Interviewer: What surface does the antibody cover on this target, a ROK family protein from Alphaproteobacteria?

Designer: Mostly helices and their adjoining loops, where charged side chains mingle with small hydrophobic patches. All the structures and outcomes we discuss are computed predictions, untested by experiment.

Interviewer: Here is the target: MLRAAEHVFGTARSTDYVYFYVGTFIGGGIVIDGNLVVGRNGNAGALGSMPVPRPAGPDGAPAGHRQLIHSASIHLLEQEMRAAGMNPRDLWNDDGQWPELGPLLDRWLETAAFGLAHAIVSAMSVYDFECAVIDGSIPLEVRDRLVAATQAKLAEIRREGLSPIRVQPGTIGASAREIGAASLPFFAKFLLDHRVLFTERG

And the starting Fv, numbered sequentially along each chain: VH: EVKLVESGGGLVKPGGSLKLSCAASGFTFNSYAMSWIRQTPEKRLEWVATIAAYTDYAYYPDSVKGRFTISKDNARNTLYLQMSSLRSGDTALYYCTRSDMSDYYLDVWGQGTTVTVSS VL: DVLMTQTPLSLPVSLGDQASISCRSSQSLLLSNGHSTLEWYLQKPGQSPKLLIYKASNRESGVPDRFSGSGSGTDFTLKISRVEAEDLGVYYCFQDLRYPLTFGSGTKLEIK

Co-folded model of the target and the binder:
């Protein structure tokens, strides 16, 4: 048995949860009764495609909607880094650390947390999960900030009639390849997509 | 009405310590990044510290890192700046500021509190 | 560090004149959406700084339309179409793209 399988869903005792993985493109899955839900066509838990609100823009551009992938994905931070003359490859160093990003990080966290909070509320409307797990190819400090911001934004949009939900950090992070998580279906997809996209773009 | 009121400035000797406070009202305090900006006697504006929204992660320029600590008390809607190992170059009018939630420009400023470091 | 260079440092004018203040950054201030992370503040005598323009060209609420901001990337301009007595003070540009956050040295607008 892989140590990842014993350790990785270290949200021990939780059997019903929604899992978000923040990579180049955000994704994740749904676990019910301890089992990954694959769906009739194998496409259950397409969390990156969840519609989330888009706040009204400057100059009076109207509010609207976008997919979570356009709110909470690392590629959005990479786009801002390129515009600012920074090197996006610095997010993918072997030591797992990020450079000083200044307010670019804060902007990205705000947008990501907003999308995640709305995605979680929507998921709770369909099924009363025990918790929402946020993980990703991101430094532990950034993950902790994202969890805290998402919890705070959830409190701002909490509705009566929904079960309470806790937002928790995941334990896999960037270690998925080291611990053989490639045998886990949805992590294999994220790892492959991340490497292919990053390698092609430089 | 969004309002920021600084206090705690004063005269202090080099090497001394001082703690500034900023009372905030009229907005959801924890949802905004907050900063200290100082204005030198030469009227230059300098960034001193920022504390992130929702968490206690903080950022400092090299000139104050290790000597100053920004913190907040969400229950009291109060921002703090603990200053230690003060130097004559820290003499300034210290402003409490709030960042815009989305775009991080400084949209609200307090009136400032004066710190004078003199022998 | 992003250096913010303002010119001129002092700008004497007569009431009713047009005034123009320049700010140049040592690095691009662009975001991917085409906006620039550049602000203009006015500090009137005896007051704290107040936001005039955010993201290079957007007037803050309550700012008269005689103030306009323009520019992108590294070169920015604040214009006042007709200077009034209440416009006197020191104008600062500011960038919020990178730490350390940095201000220009200021431009003092004064009556000749």
């Amino acid at each position: 048995m892989l140590r990842a399988a014993e350790h990785v869903f270290g949200t021990a005792r939780s059997t019903d949860y929604v899992y978000f993985y923040v990579g180049t493109f955000i994704g994740g899955g749904i676990v019910i009764d301890g089992n990954l839900v694959v769906g009739r066509n194998g496409n259950a838990g397409a969390l990156g495609s969840m519609p989330v609100p888009r706040p009204a823009g400057p100059d009076g551009a109207p509010a609207g909607h976008r997919q979570l992938i356009h709110s909470a994905s690392i590629h959005l931070l990479e786009q801002e880094m390129r515009a600012a003359g920074m090197n996006p490859r610095d997010l993918w160093n072997d030591d797992g650390q990020w450079p000083e990003l200044g307010p670019l990080l804060d902007r990205w966290l705000e947008t990501a947390a907003f999308g995640l909070a709305h995605a979680i509320v929507s998921a709770m409307s369909v099924y009363d999960f025990e918790c929402a797990v946020i993980d990703g190819s991101i430094p532990l400090e950034v993950r902790d900030r994202l969890v805290a911001a998402t919890q705070a934004k959830l409190a701002e949009i909490r509705r009566e009639g929904l079960s309470p939900i806790r937002v928790q950090p995941g334990t896999i992070g960037a270690s998925a390849r080291e611990i053989g998580a490639a045998s886990l279906p949805f992590f294999a997809k994220f790892l492959l997509d991340h490497r292919v996209l990053f390698t092609e773009r430089g | 009405e969004v309002k920021l009121v600084e206090s705690g400035g004063g005269l202090v000797k080099p090497g001394g310590s001082l703690k500034l406070s900023c009372a905030a009202s009229g907005f959801t305090f924890n949802s905004y990044a907050m900063s200290w900006i100082r204005q030198t006697p030469e009227k230059r504006l300098e960034w001193v510290a920022t504390i992130a929204a929702y968490t206690d992660y903080a950022y400092y320029p090299d000139s104050v890192k290790g000597r100053f600590t920004i913190s907040k008390d969400n229950a009291r809607n109060t921002l703090y700046l603990q200053m230690s190992s003060l130097r004559s170059g820290d003499t300034a009018l210290y402003y409490c500021t709030r960042s815009d939630m989305s775009d991080y420009y400084l949209d609200v400023w307090g009136q400032g509190t004066t710190v004078t470091v003199s022998s | 560090d992003v250096l913010m260079t303002q010119t001129p440092l002092s700008l004497p004018v007569s009431l009713g004149d047009q005034a123009s203040i320049s700010c140049r950054s040592s690095q691009s201030l662009l975001l991917s959406n085409g906006h620039s992370t550049l602000e203009w503040y006015l500090q009137k005598p005896g007051q704290s700084p107040k936001l005039l323009i955010y993201k290079a060209s957007n007037r803050e609420s309550g700012v008269p339309d005689r103030f306009s901001g323009s520019g992108s990337g590294t070169d920015f301009t604040l214009k006042i179409s007709r200077v009034e007595a209440e416009d006197l003070g020191v104008y600062y540009c500011f960038q919020d793209l990178r730490y350390p956050l940095t201000f220009g040295s200021g431009t003092k607008l004064e009556i000749k």

Where does it sit?

Designer: Heavy-chain CDR-H2 lies along the target helix spanning E141 to K153. CDR-H3 and light-chain CDR-L3 meet around target P103 to R107, and CDR-L1 reaches target E80. This design is our initial reference.

Interviewer: What happens with heavy-chain M101Y together with light-chain N58K?

Designer: Predicted binding is weaker. The tyrosine rests against target E110, which methionine only grazed, and the lysine reaches target D59. However, heavy-chain D103 and Y104 lose their hydrogen bonds to target R107 and D106. The ring may disturb CDR-H3, though this mutant cannot separate the mutations.

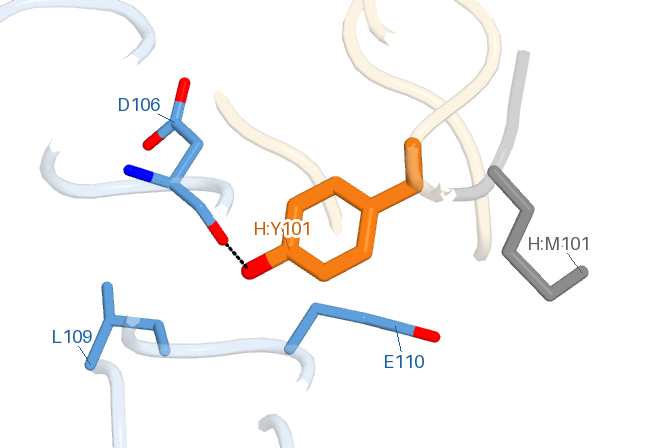
Heavy-chain M101Y near target D106, L109 and E110, with the old side chain gray, the new one orange and target residues blue. Only one of the repeated predictions is pictured each time, with dashes for its possible hydrogen bonds; the text counts only contacts that most of the models share.

Interviewer: And heavy-chain Y104L, in CDR-H3?

Designer: It weakens predicted binding. Tyrosine lay against target D106 and R107 and hydrogen-bonded to the D106 backbone. The mutant has no reliable pose, so I can only infer that a short, branched leucine fits this spot poorly.

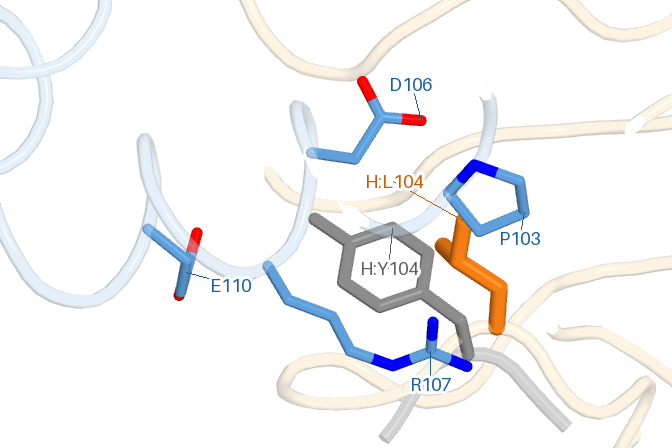
Heavy-chain Y104L beside target P103, D106, R107 and E110.

Interviewer: How about light-chain L31Y, in CDR-L1?

Designer: Predicted binding is far weaker. Leucine only brushed target E80, A83, L104 and R107, yet with tyrosine the complex cannot be placed confidently. Perhaps leucine's particular size and shape suit the space among them.

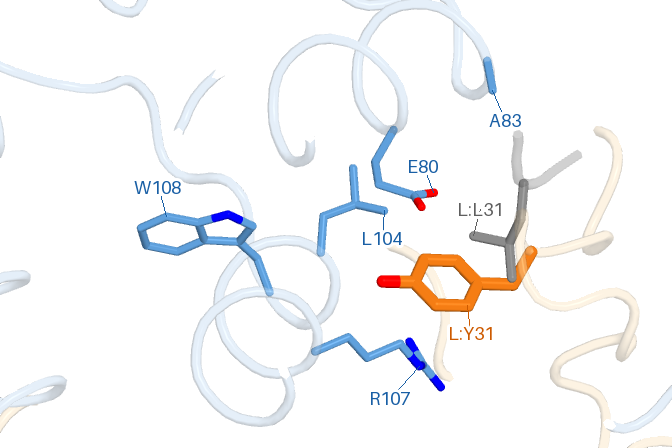
Light-chain L31Y among target E80, A83, L104 and R107.

Interviewer: What about heavy-chain Y54K with light-chain S32Y?

Designer: That mutant is predicted to bind much more weakly, and its pose is uncertain. Y54 covered target A148, A149 and A152 and hydrogen-bonded to K153, so a lysine would bring like charges together. S32 held target E80 through backbone and side-chain hydrogen bonds, where a ring might not fit. Either mutation could be responsible.

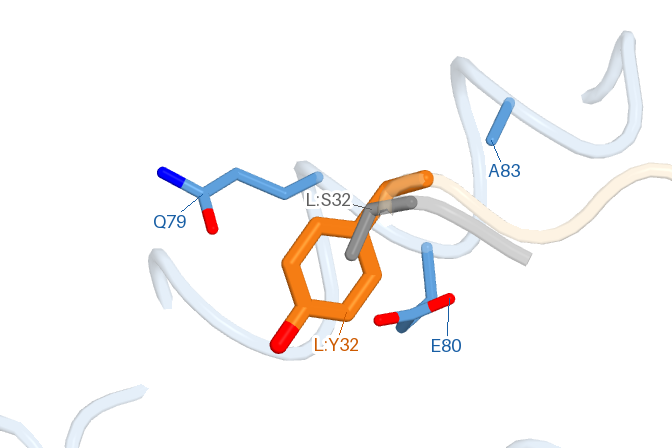
Light-chain S32Y, laid onto the earlier design's pose, near target Q79, E80 and A83.

Interviewer: What does light-chain N58K do alone?

Designer: Predicted binding is essentially unchanged, so the reference stays. This CDR-L2 asparagine had no lasting contact, and the lysine's new hydrogen bond to the target P58 backbone brings no evident benefit. That points to heavy-chain M101Y as the likelier problem in the earlier pair.

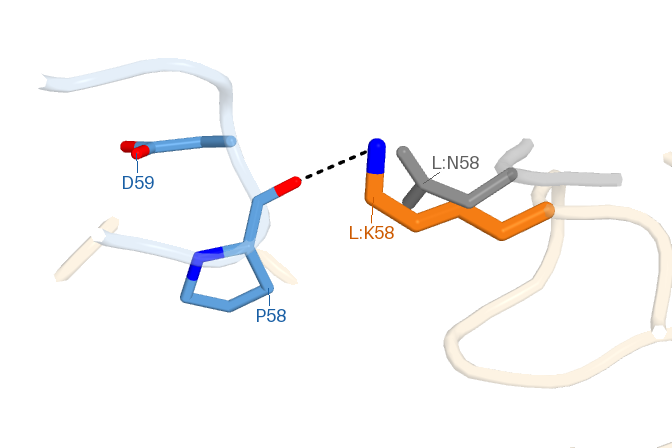
Light-chain N58K beside target P58 and D59.

Interviewer: Next, heavy-chain Y104M with light-chain L30F?

Designer: Predicted binding is stronger, and this becomes the reference. Methionine gives up tyrosine's contacts and settles against target P103, while position 30 skims target A83 and A84 as before. Heavy-chain Y57 and Y59 gain hydrogen bonds to target E141 and D106, although heavy-chain D103 loses its bond to R107. Flexible methionine may fit where leucine did not, but neither mutation can take sole credit.

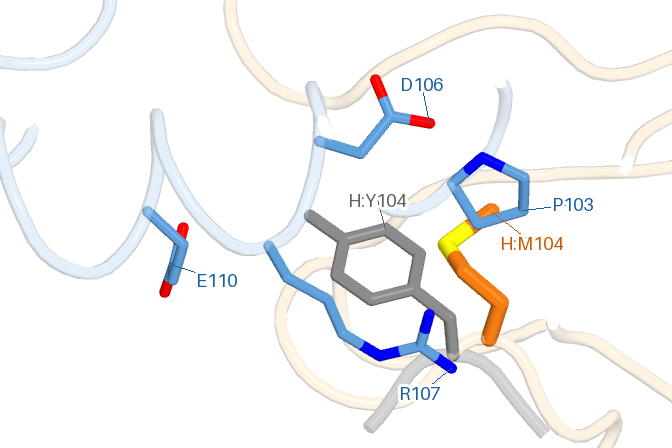
Heavy-chain Y104M beside target P103, D106, R107 and E110.

Interviewer: And heavy-chain Y57F, in CDR-H2?

Designer: The prediction is for weaker binding. The ring still lies against target E141 and R145, but the hydrogen bond to E141 disappears. Since only the hydroxyl is removed, that group probably matters here.

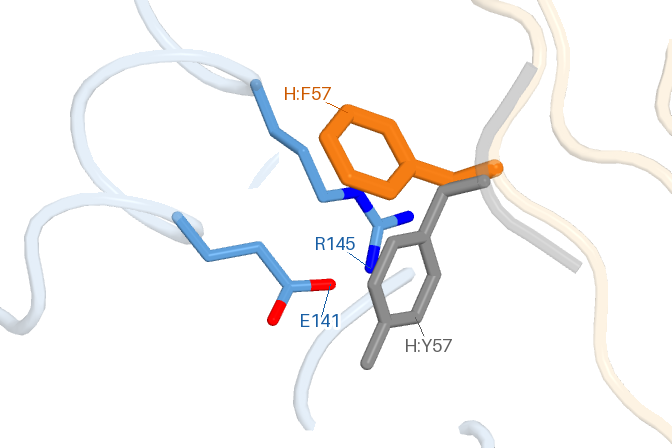
Heavy-chain Y57F against target E141 and R145.

Interviewer: How do light-chain L31A and S32T fare together?

Designer: Predicted binding becomes far weaker, with no dependable pose. In the reference, L31 leans on target R107 and S32 hydrogen-bonds to E80. Alanine may leave a gap, or threonine's extra methyl may spoil the bonding geometry; the pair cannot tell us which.

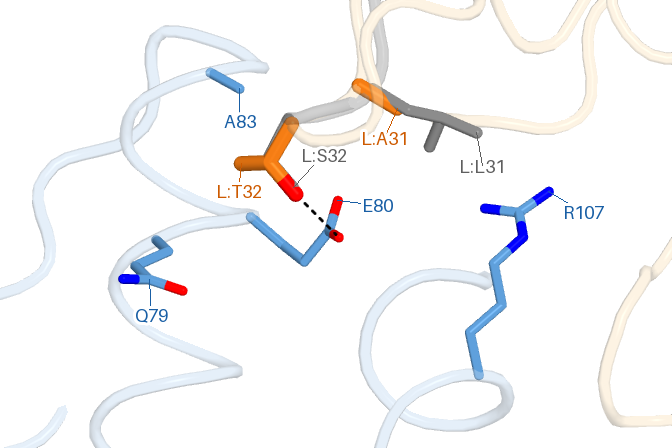
Light-chain L31A and S32T near target Q79, E80, A83 and R107.

Interviewer: What about heavy-chain A52S, in CDR-H2?

Designer: It strengthens predicted binding and is carried into the reference. Both residues touch target R145 only lightly. Elsewhere, heavy-chain Y59 lets go of target D106, and heavy-chain D100 no longer sits close to the like charge of target E110. Less repulsion might help, but the local contacts do not explain the gain.

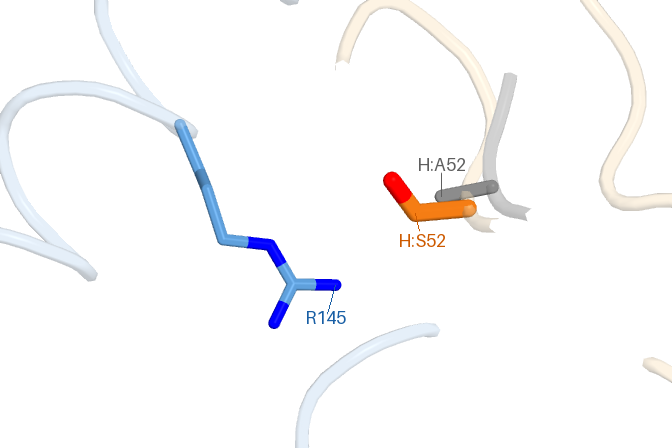
Heavy-chain A52S beside target R145.

Interviewer: And heavy-chain M101S?

Designer: Predicted binding stays about level, so the reference stands. Methionine grazed target E110 and K153, serine grazes just E110, and heavy-chain Y54 gains a hydrogen bond to E110. A long side chain seems dispensable here.

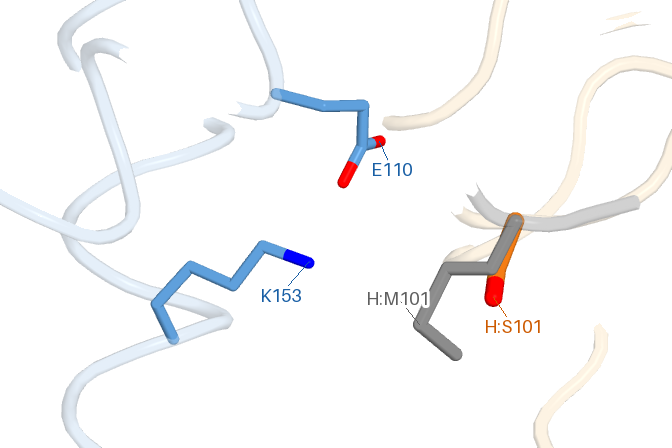
Heavy-chain M101S near target E110 and K153.

Interviewer: What if heavy-chain Y57K and Y59K come together?

Designer: Weaker binding is predicted. K57 trades the hydrogen bond to target E141 for a salt bridge, and K59 leaves target R145 to pair with E100. Heavy-chain D100 also comes near target E110 again. Exposed salt bridges compete with water and may not make up for the tyrosines.

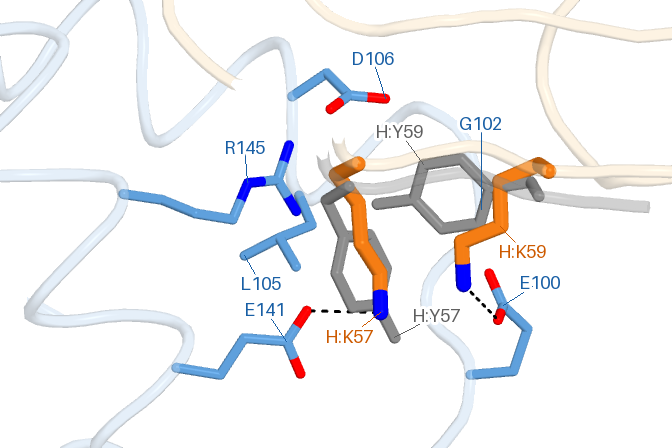
Heavy-chain Y57K and Y59K near target E100, D106, E141 and R145.

Interviewer: How does heavy-chain D100H, in CDR-H3, turn out?

Designer: This mutant is predicted to bind more strongly and becomes the reference. Neither residue touches the target consistently, but heavy-chain Y57 gains packing and a hydrogen bond with target D144, and heavy-chain Y59 bonds to E141. The effect looks indirect, perhaps from removing a negative charge near an acidic surface.

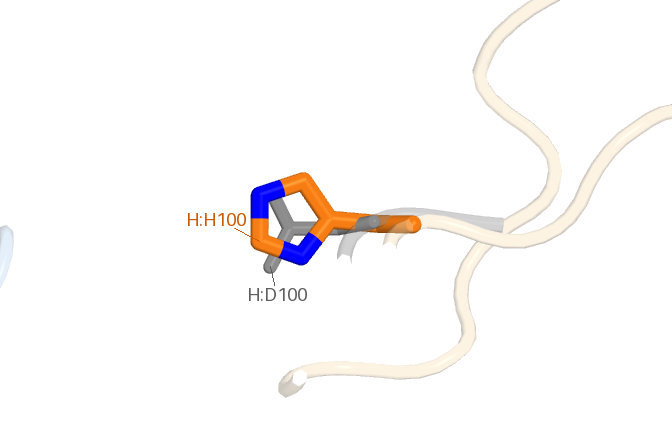
Heavy-chain D100H, with no target residue close enough to be drawn.

Interviewer: And light-chain L97I, in CDR-L3?

Designer: It makes little difference to predicted binding and is not kept. Isoleucine covers target A84 and L104 as leucine did, so this hydrophobic patch seems to accept either shape. Light-chain S28 and F30 pick up contacts with target A83, without apparent benefit.

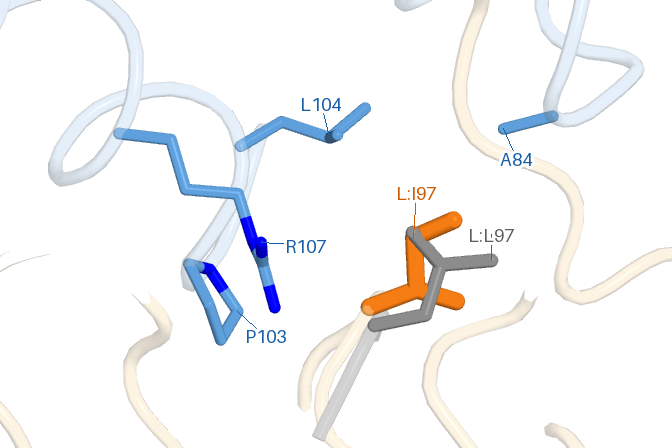
Light-chain L97I among target A84, P103, L104 and R107.

Interviewer: What about heavy-chain Y59E with heavy-chain S102K?

Designer: Much weaker binding is predicted. Y59's hydrogen bonds to target E141 and R145 vanish, the glutamate sits near the like charge of target E100, and heavy-chain Y57 loses target D144. K102 merely brushes target R107, as serine did, and no longer reaches E110. Repulsion and lost bonds at position 59 are plausible causes, though the lysine may contribute.

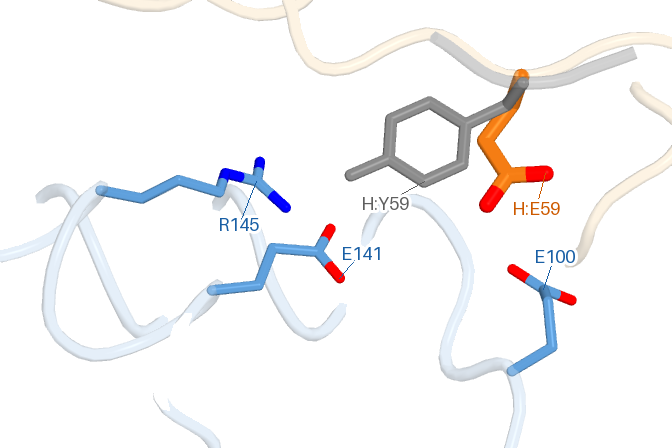
Heavy-chain Y59E near target E100, E141 and R145.

Interviewer: Which design is best overall?

Designer: The one carrying heavy-chain A52S, D100H and Y104M with light-chain L30F. Its predicted binding is far stronger than the start's, and the modelled interface is confident.

Its sequence is: VH: EVKLVESGGGLVKPGGSLKLSCAASGFTFNSYAMSWIRQTPEKRLEWVATISAYTDYAYYPDSVKGRFTISKDNARNTLYLQMSSLRSGDTALYYCTRSHMSDMYLDVWGQGTTVTVSS VL: DVLMTQTPLSLPVSLGDQASISCRSSQSLFLSNGHSTLEWYLQKPGQSPKLLIYKASNRESGVPDRFSGSGSGTDFTLKISRVEAEDLGVYYCFQDLRYPLTFGSGTKLEIK

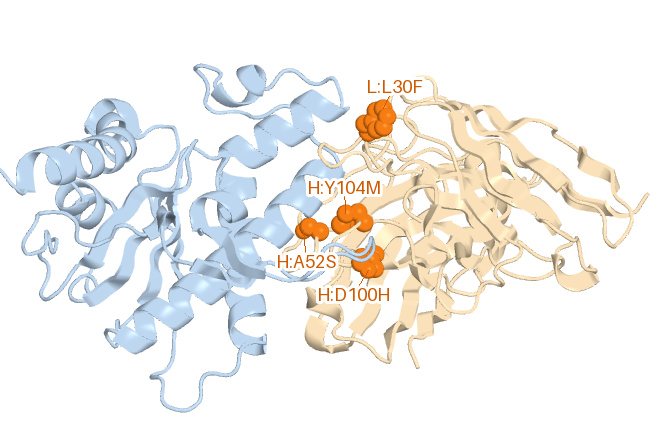
The whole final complex, with the target pale blue, the binder pale orange and side chains that differ from the start as orange spheres.

Interviewer: So what does this target want from a binder?

Designer: In the heavy chain, the predictions favor tyrosines along CDR-H2: Y54 over the target's alanine patch, and Y57 and Y59 hydrogen-bonding to target D144, E141 and R145. They also favor serine at 52, histidine over aspartate at 100, and methionine at 104 against target P103, D106 and R107, at least alongside light-chain F30.

In the light chain, they favor keeping L31 against target R107, a small hydrogen-bonding S32 at target E80, and leucine or isoleucine at 97. Light-chain D96's salt bridge to target R107 and Y99's packing against target P103 also carry the modelled interface, though no mutant probes them.

They argue against resizing light-chain 31 and 32, replacing the CDR-H2 tyrosines with charged residues, removing the heavy-chain Y57 hydroxyl, and putting leucine at heavy-chain 104 or, probably, tyrosine at 101. On this charged surface, a new salt bridge alone is no assurance of stronger predicted binding.